Engineer: The surface in question is a patch of strands and adjoining loops on a DUF2147 domain-containing protein from an unclassified Sphingomonas. The binder covering it is a nanobody, numbered sequentially rather than by an antibody scheme.

The target is: MRFLVLAASLVTAPALGQEAPAQPCARFAAFAPTKAPDLQGLWDFVMDAGPQLSRGYMAIGPIDGGWAGSLTPYSNNSLAIRSVTVDGTAVKLVVASREADVTFTGQLVEGGTMMCGTVAYHGGRIFPMIARHRPHLVYRPAG

The starting nanobody is: QVQLVESGGGLVQPGRSLRLSCAASGYDFSFFQMAWYRQAPGKQRELVASIFNDKFPEYADSVKGRFTISRDNGKNTVYLQMNSLKPEDTAVYYCNVGGTDYWGQGTQVTVSS

This is the structural model for those sequences.
Amino acid sequence: MRFLVLAASLVTAPALGQEAPAQPCARFAAFAPTKAPDLQGLWDFVMDAGPQLSRGYMAIGPIDGGWAGSLTPYSNNSLAIRSVTVDGTAVKLVVASREADVTFTGQLVEGGTMMCGTVAYHGGRIFPMIARHRPHLVYRPAG
Amino acid sequence: QVQLVESGGGLVQPGRSLRLSCAASGYDFSFFQMAWYRQAPGKQRELVASIFNDKFPEYADSVKGRFTISRDNGKNTVYLQMNSLKPEDTAVYYCNVGGTDYWGQGTQVTVSS
Repeated sequence: MRFLVLAASLVTAPALGQEAPAQPCARFAAFAPTKAPDLQGLWDFVMDAGPQLSRGYMAIGPIDGGWAGSLTPYSNNSLAIRSVTVDGTAVKLVVASREADVTFTGQLVEGGTMMCGTVAYHGGRIFPMIARHRPHLVYRPAG
Repeated sequence: QVQLVESGGGLVQPGRSLRLSCAASGYDFSFFQMAWYRQAPGKQRELVASIFNDKFPEYADSVKGRFTISRDNGKNTVYLQMNSLKPEDTAVYYCNVGGTDYWGQGTQVTVSS
């Protein structure tokens, strides 16, 4: 019986030349939803921005029949998430920055508990990113 | 349906203070960055302040040290405390769900002697 040892790295560092991204999500279990996924809650993300990782969280909630929210890197101020769209397993996040929008494109994997894909920055640089839905989180308004 | 209702604007003398409020409904307020913008006659709408949580608000350079943004997630309300008001602060002030096209109708602030 062979044990499959998964690599510790969750994301591949960007290569020089910024070529088309590999298939970074093949290592995760495919997700086959039978109804529209519920994105509400907190998602912990890791983005591979070259020499170092960017970590933080997203707060995603329903608004006017769609999804939006905020993205907070641990090392910086929060950014608005203008929209989150889901089509089957395909996921797109549009994040406001001071200069131009930044787009995540990816898919839901691992039973819908993870997002895996790439972030496209202005200037054409592309970084792998994953996010994991926090289980059992019941958010409450601060009093 | 998303609704934002601003209040607290008015006419005040230079050096005085006003506190703006924006009551939000129709969405889960605590998940969203909230912002105040202003628009003076003949000018583009500009960001004044934004907040997601109390620890890291952001401000336009022209209002730093005079204005304070805060929020109460229990009341679904965002505030703008405006101290040491100047004539150049005269504008319509708008509440915004950060990053979205959801805006209040605005509240007028006029600073003049």

Analyst: Every structure and binding effect here is computed, not measured. Each step is compared with the baseline, the best design so far.

Engineer: If the nanobody carried Lys55Arg in CDR2 and Tyr102His in CDR3, would it lose grip?

Analyst: No, its predicted grip tightens, and both swaps enter the baseline. Arg55 grazes target Tyr74, where lysine has no steady contact. His102 still rests against target Ile63 and Asp64 but lacks tyrosine's hydrogen bond to Asp64. Neither swap can be credited alone.

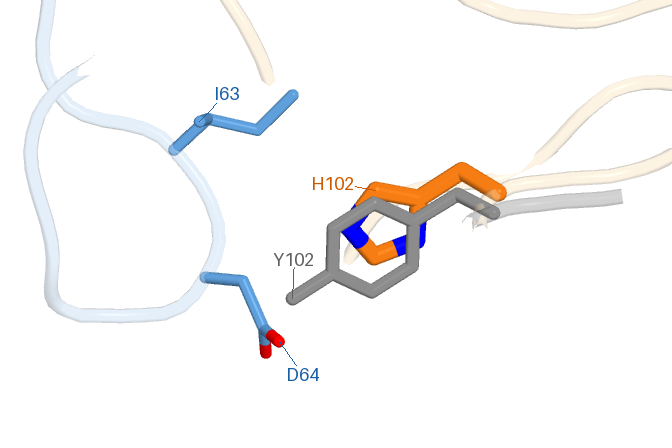
Tyr102His is shown beside target Ile63 and Asp64, with the old side chain gray, the new one orange and target residues blue. Throughout, dashed lines are the polar contacts of just the one model drawn; the description keeps to bonds found in a majority of the models.

Engineer: Would Phe52Tyr with Asn53Pro, both in CDR2, disrupt binding?

Analyst: Yes, predicted binding is badly disrupted, and no reliable pose emerges. In the baseline, Phe52 lies against target Tyr57, Ser70 and Ser78, while Asn53 hydrogen-bonds to that same Tyr57. This step cannot separate the two swaps.

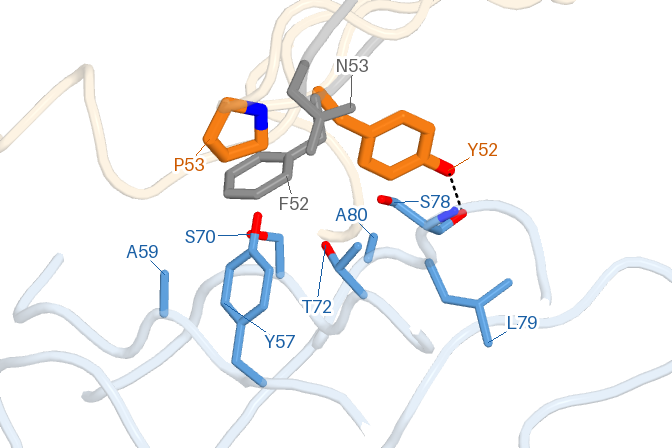
Phe52Tyr and Asn53Pro appear with target Tyr57, Ser70 and Ser78.

Engineer: True or false: Phe31Lys in CDR1 strengthens binding.

Analyst: False; modelled binding gets far weaker, with no dependable pose. Phe31 nestles against target Gln40, Gly41, Ala59, Ile60 and Gly61, and its backbone hydrogen-bonds to target Ser70. A flexible, charged chain probably cannot replace a flat ring on this largely nonpolar patch.

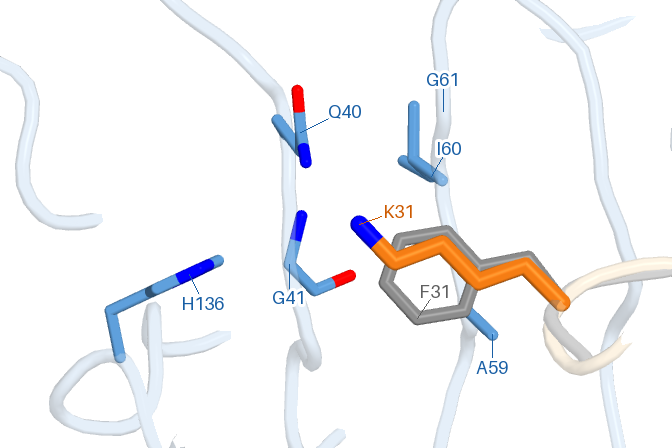
Phe31Lys is laid onto the earlier pose, near target Gly41, Ala59, Ile60 and Gly61.

Engineer: Would a Gln33Pro variant, also in CDR1, lose its hold?

Analyst: Yes, its predicted hold loosens greatly, and its placement is uncertain. Gln33 hydrogen-bonds to the backbone of target Ser78. Proline has no hydrogen-bond donor and restricts the binder's backbone, and either could matter.

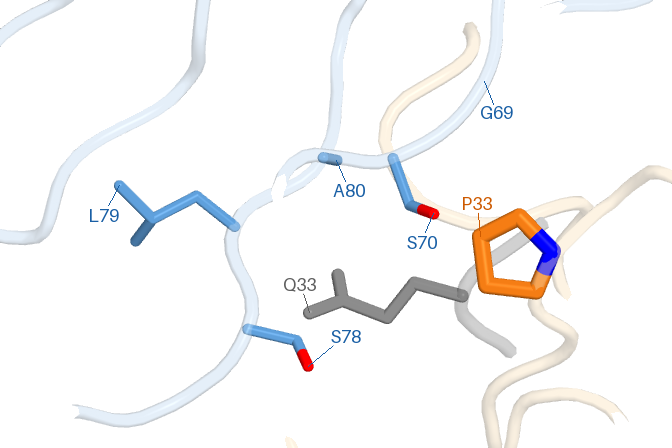
Gln33Pro is shown with target Ser78, Leu79 and Ala80.

Engineer: Would Phe52Tyr alone disrupt binding?

Analyst: No, it enhances predicted binding and joins the baseline. The ring stays against target Ser70 and Ser78, though contact with target Tyr57 drops out. Binder Asp28 gains a hydrogen bond to target Gln40, and binder Gln33 settles against target Leu79 and Ala80. The hydroxyl shows no bond of its own, so the gain may come from altered seating. This also implicates Asn53Pro in the earlier pair's loss.

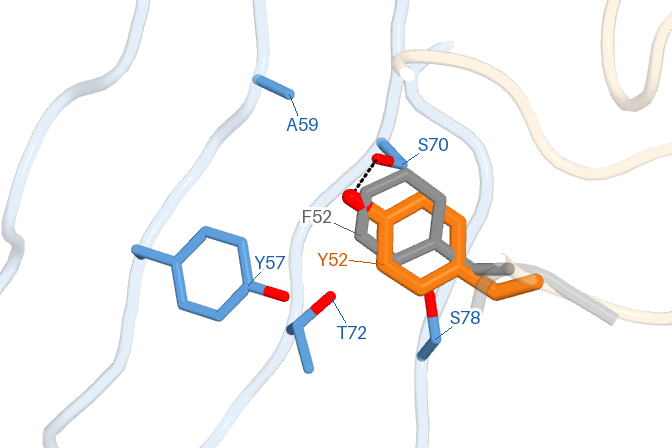
Phe52Tyr appears beside target Tyr57, Ser70 and Ser78.

Engineer: True or false: Phe31Asp with Gly98Ile in CDR3 strengthens binding.

Analyst: False; computed binding falls sharply, leaving no trustworthy pose. Aspartate puts a charge where Phe31 covers target Ala59, Ile60 and Gly61. Isoleucine adds bulk where Gly98 only brushes target Ala80. Either or both could be responsible.

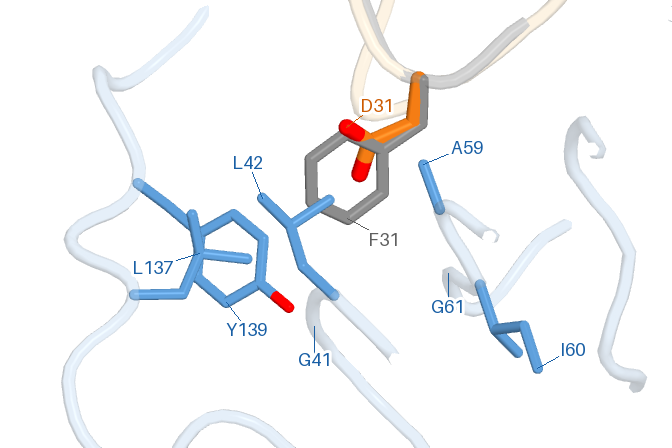
Phe31Asp is laid onto the earlier pose, near target Ala59, Ile60 and Gly61.

Engineer: If the Tyr52Thr variant were made, would it lose grip?

Analyst: Yes, its grip is predicted to loosen greatly. Threonine keeps the contact with target Ser78 but loses target Ser70. Binder Asn53 and Asp54 gain hydrogen bonds to target Ser70 and Tyr57 respectively, yet these apparently cannot make up for the missing ring.

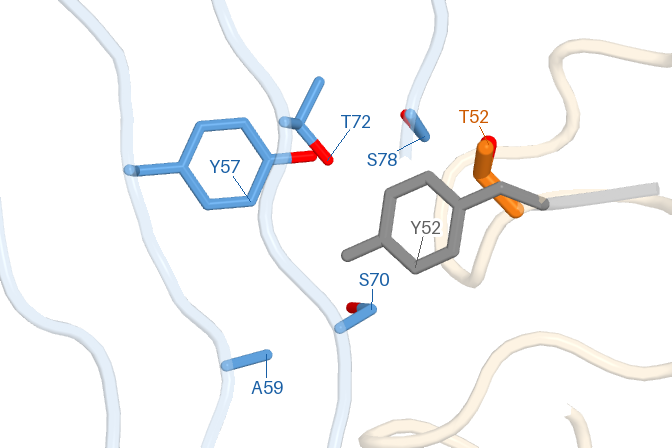
Tyr52Thr is shown with target Tyr57, Ser70 and Ser78.

Engineer: Would Asp28Met in CDR1 disrupt binding?

Analyst: No, modelled binding improves, and the baseline takes the swap. Methionine lies against target Gln40 instead of hydrogen-bonding to it. Binder Phe31 also reaches target Leu42, and binder Gln33 regains a hydrogen bond to the side chain of target Ser78. Aspartate is costly to strip of water, so a neutral contact may be worth more here.

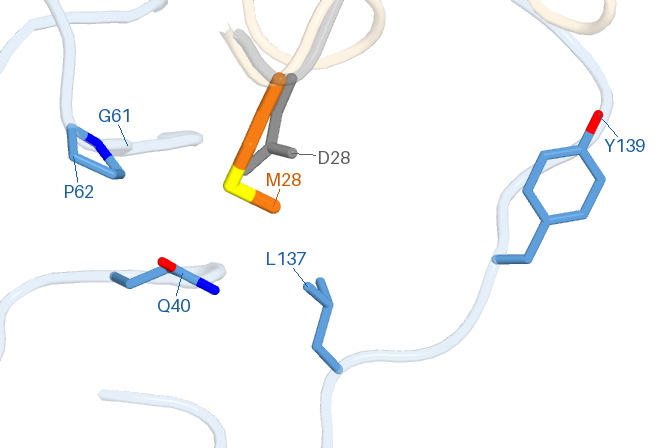
Asp28Met appears with target Gln40, Gly61 and Pro62.

Engineer: True or false: Phe32Met in CDR1 strengthens binding.

Analyst: False; predicted binding is far weaker, with no settled pose. Phe32 sits against target Ile63, Ala68 and Gly69. Methionine is also hydrophobic, which suggests that the ring's shape and rigidity matter too.

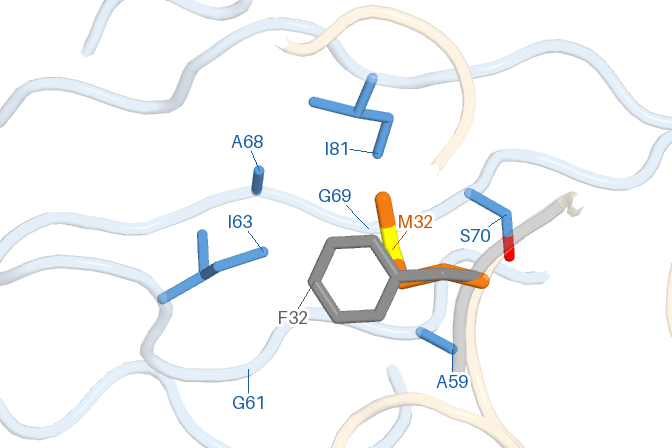
Phe32Met is laid onto the earlier pose, beside target Ile63, Ala68 and Gly69.

Engineer: Would a Gln33Trp variant lose grip?

Analyst: Yes, its computed grip is much looser. Tryptophan keeps the hydrogen bond to the backbone of target Ser78 and still meets target Ala80. It loses glutamine's bond to the serine's side chain and the contact with target Leu79. The bulk may also displace its neighbours, since binder Phe31 leaves target Leu42.

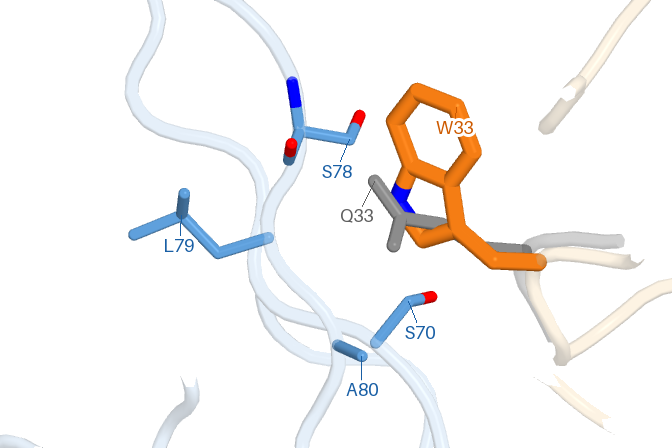
Gln33Trp is shown among target Ser70, Ser78, Leu79 and Ala80.

Engineer: Would Gln33Tyr disrupt binding?

Analyst: Yes, severely, in the prediction. Tyrosine touches only target Ala80, giving up the hydrogen bonds to target Ser78, and binder Gly99 loses its backbone bond to target Arg82. A slim, flexible amide seems to fit here better than any ring tried.

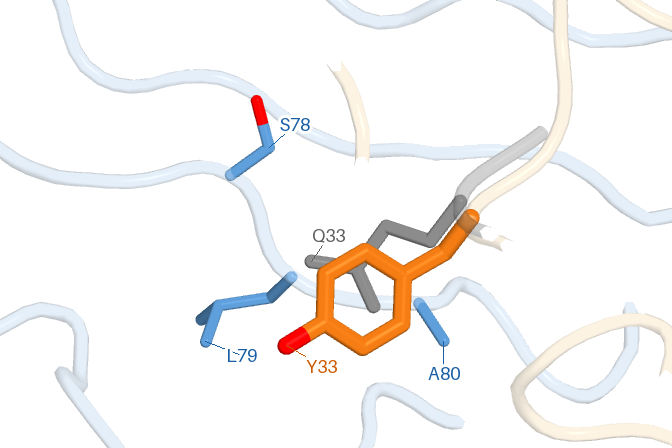
Gln33Tyr appears with target Ser78, Leu79 and Ala80.

Engineer: True or false: Gly99Ser in CDR3 strengthens binding.

Analyst: False; binding is expected to be far weaker. Serine leans on target Arg82, but glycine's backbone hydrogen bond to it disappears. That bond may need a backbone shape or close approach that a side chain hinders.

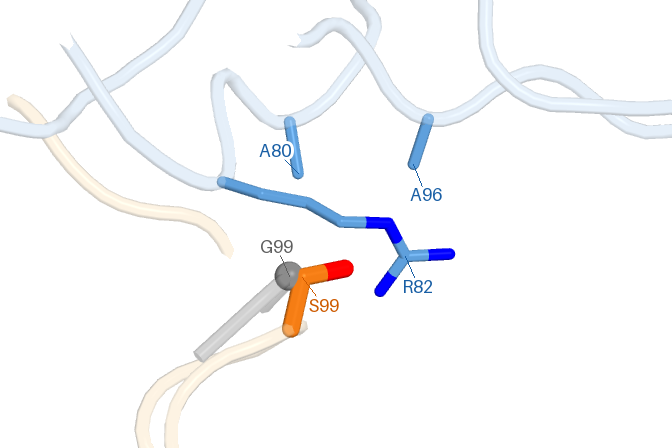
Gly99Ser is shown near target Ala80, Arg82 and Ala96.

Engineer: If Asp54Asn were made in CDR2, would the nanobody lose grip?

Analyst: No, its predicted grip stays about the same, and the baseline keeps Asp54. Neither residue makes steady contact with the target, which may be why removing the charge matters little.

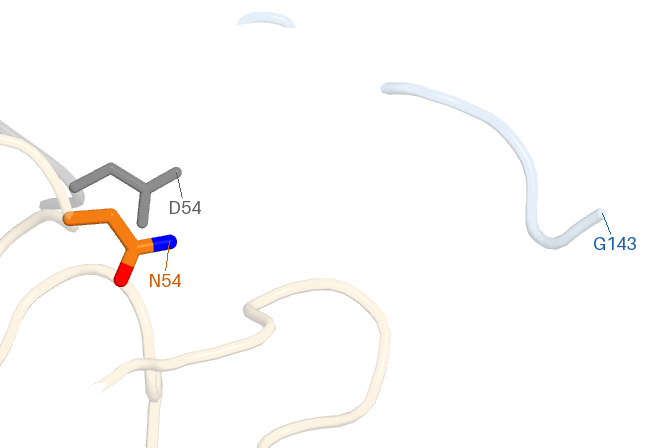
Asp54Asn appears with target Gly143.

Engineer: Would Asn53His next door disrupt binding?

Analyst: Yes, modelled binding weakens. In this baseline Asn53 has no lasting target contact, and histidine gains none. Binder Gln33 loses its bond to the side chain of target Ser78, but the contacts at the swap itself don't explain the result.

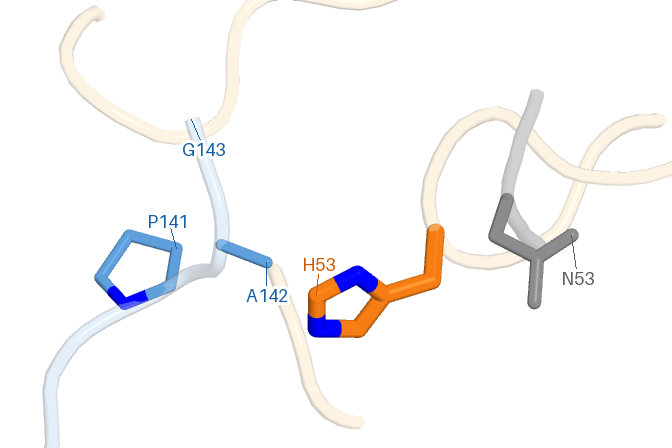
Asn53His is shown with target Pro141, Ala142 and Gly143.

Engineer: True or false: Tyr27Glu in CDR1 strengthens binding.

Analyst: False; predicted binding drops steeply. Tyr27 rests on target Ile63, whereas glutamate only skims target Gln40. Binder Val97 picks up contact with that isoleucine, but this apparently cannot replace the aromatic cover.

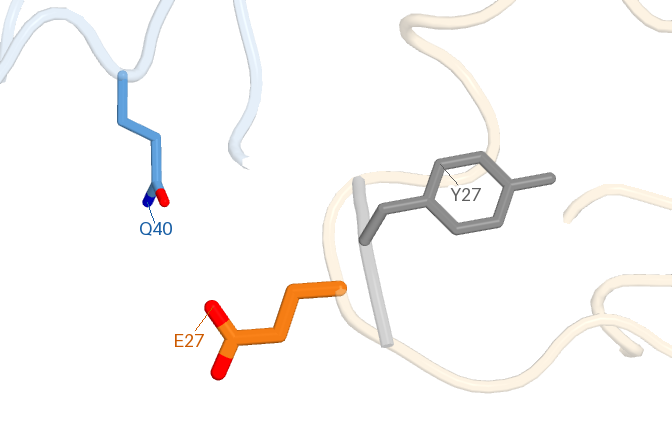
Tyr27Glu appears near target Gln40, with the old binder laid onto the new pose.

Engineer: Would a Tyr52Arg variant lose its hold?

Analyst: Yes, its computed hold loosens greatly, and it cannot be placed with confidence. In this baseline Tyr52 touches target Tyr57 as well as Ser70 and Ser78. A long, charged chain probably matches that surface less well than a ring.

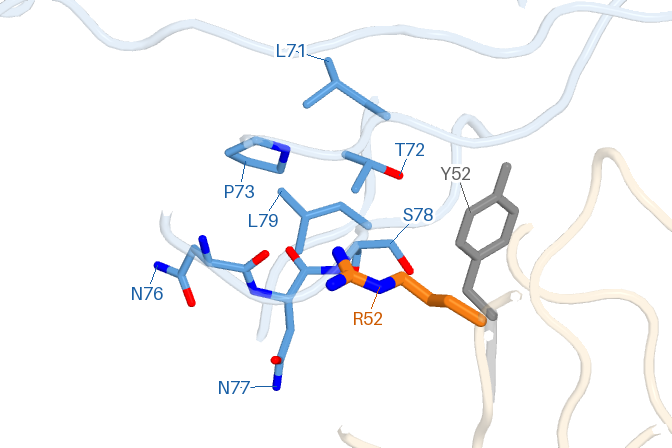
Tyr52Arg is laid onto the earlier pose, near target Thr72, Asn77 and Ser78.

Engineer: Would Tyr52Glu disrupt binding?

Analyst: Yes, predicted binding suffers heavily. Glutamate hydrogen-bonds to both the backbone and side chain of target Ser78, but abandons target Tyr57 and Ser70. As with threonine, new hydrogen bonds seem a poor trade for the ring's broad contact.

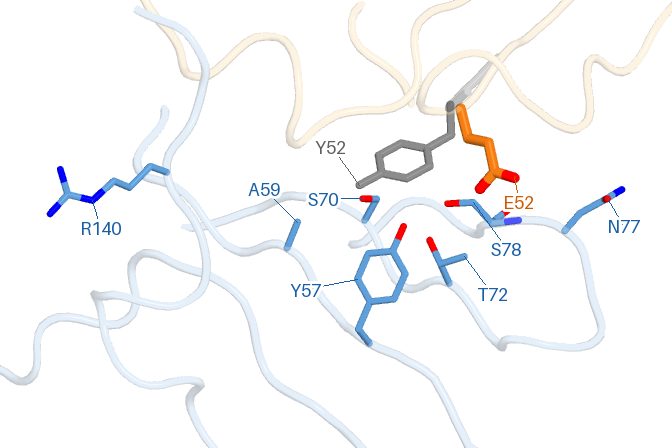
Tyr52Glu is shown with target Tyr57, Ser70 and Ser78.

Engineer: Which design comes out best overall?

Analyst: The one carrying Asp28Met, Phe52Tyr, Lys55Arg and Tyr102His. It is predicted to bind far better than the start, with a confidently modelled interface.

Its sequence is: QVQLVESGGGLVQPGRSLRLSCAASGYMFSFFQMAWYRQAPGKQRELVASIYNDRFPEYADSVKGRFTISRDNGKNTVYLQMNSLKPEDTAVYYCNVGGTDHWGQGTQVTVSS

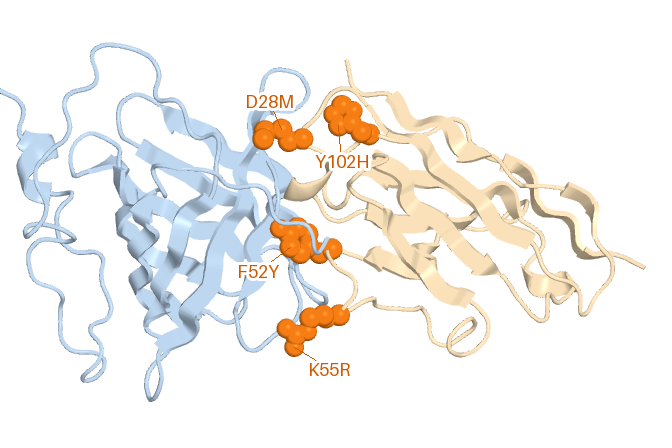
The whole final complex shows the target in pale blue, the binder in pale orange and the side chains that differ from the start as orange spheres.

Engineer: What does this target want from a binder?

Analyst: The predictions favor CDR1 rings over the target's strands: binder Phe31 on target Ala59 to Gly61, and binder Tyr27 and Phe32 around target Ile63. They favor binder Gln33 for hydrogen bonds to target Ser78, binder Tyr52 across target Tyr57, Ser70 and Ser78, and binder Gly99 for a backbone bond to target Arg82. Methionine is preferred to aspartate at binder position 28, beside target Gln40, while binder Arg55 and His102 are supported only as a pair.

On the binder, they argue against trading those rings for charged, small or flexible chains, against proline at 33 or 53, and against added bulk at 33, 53 or 99.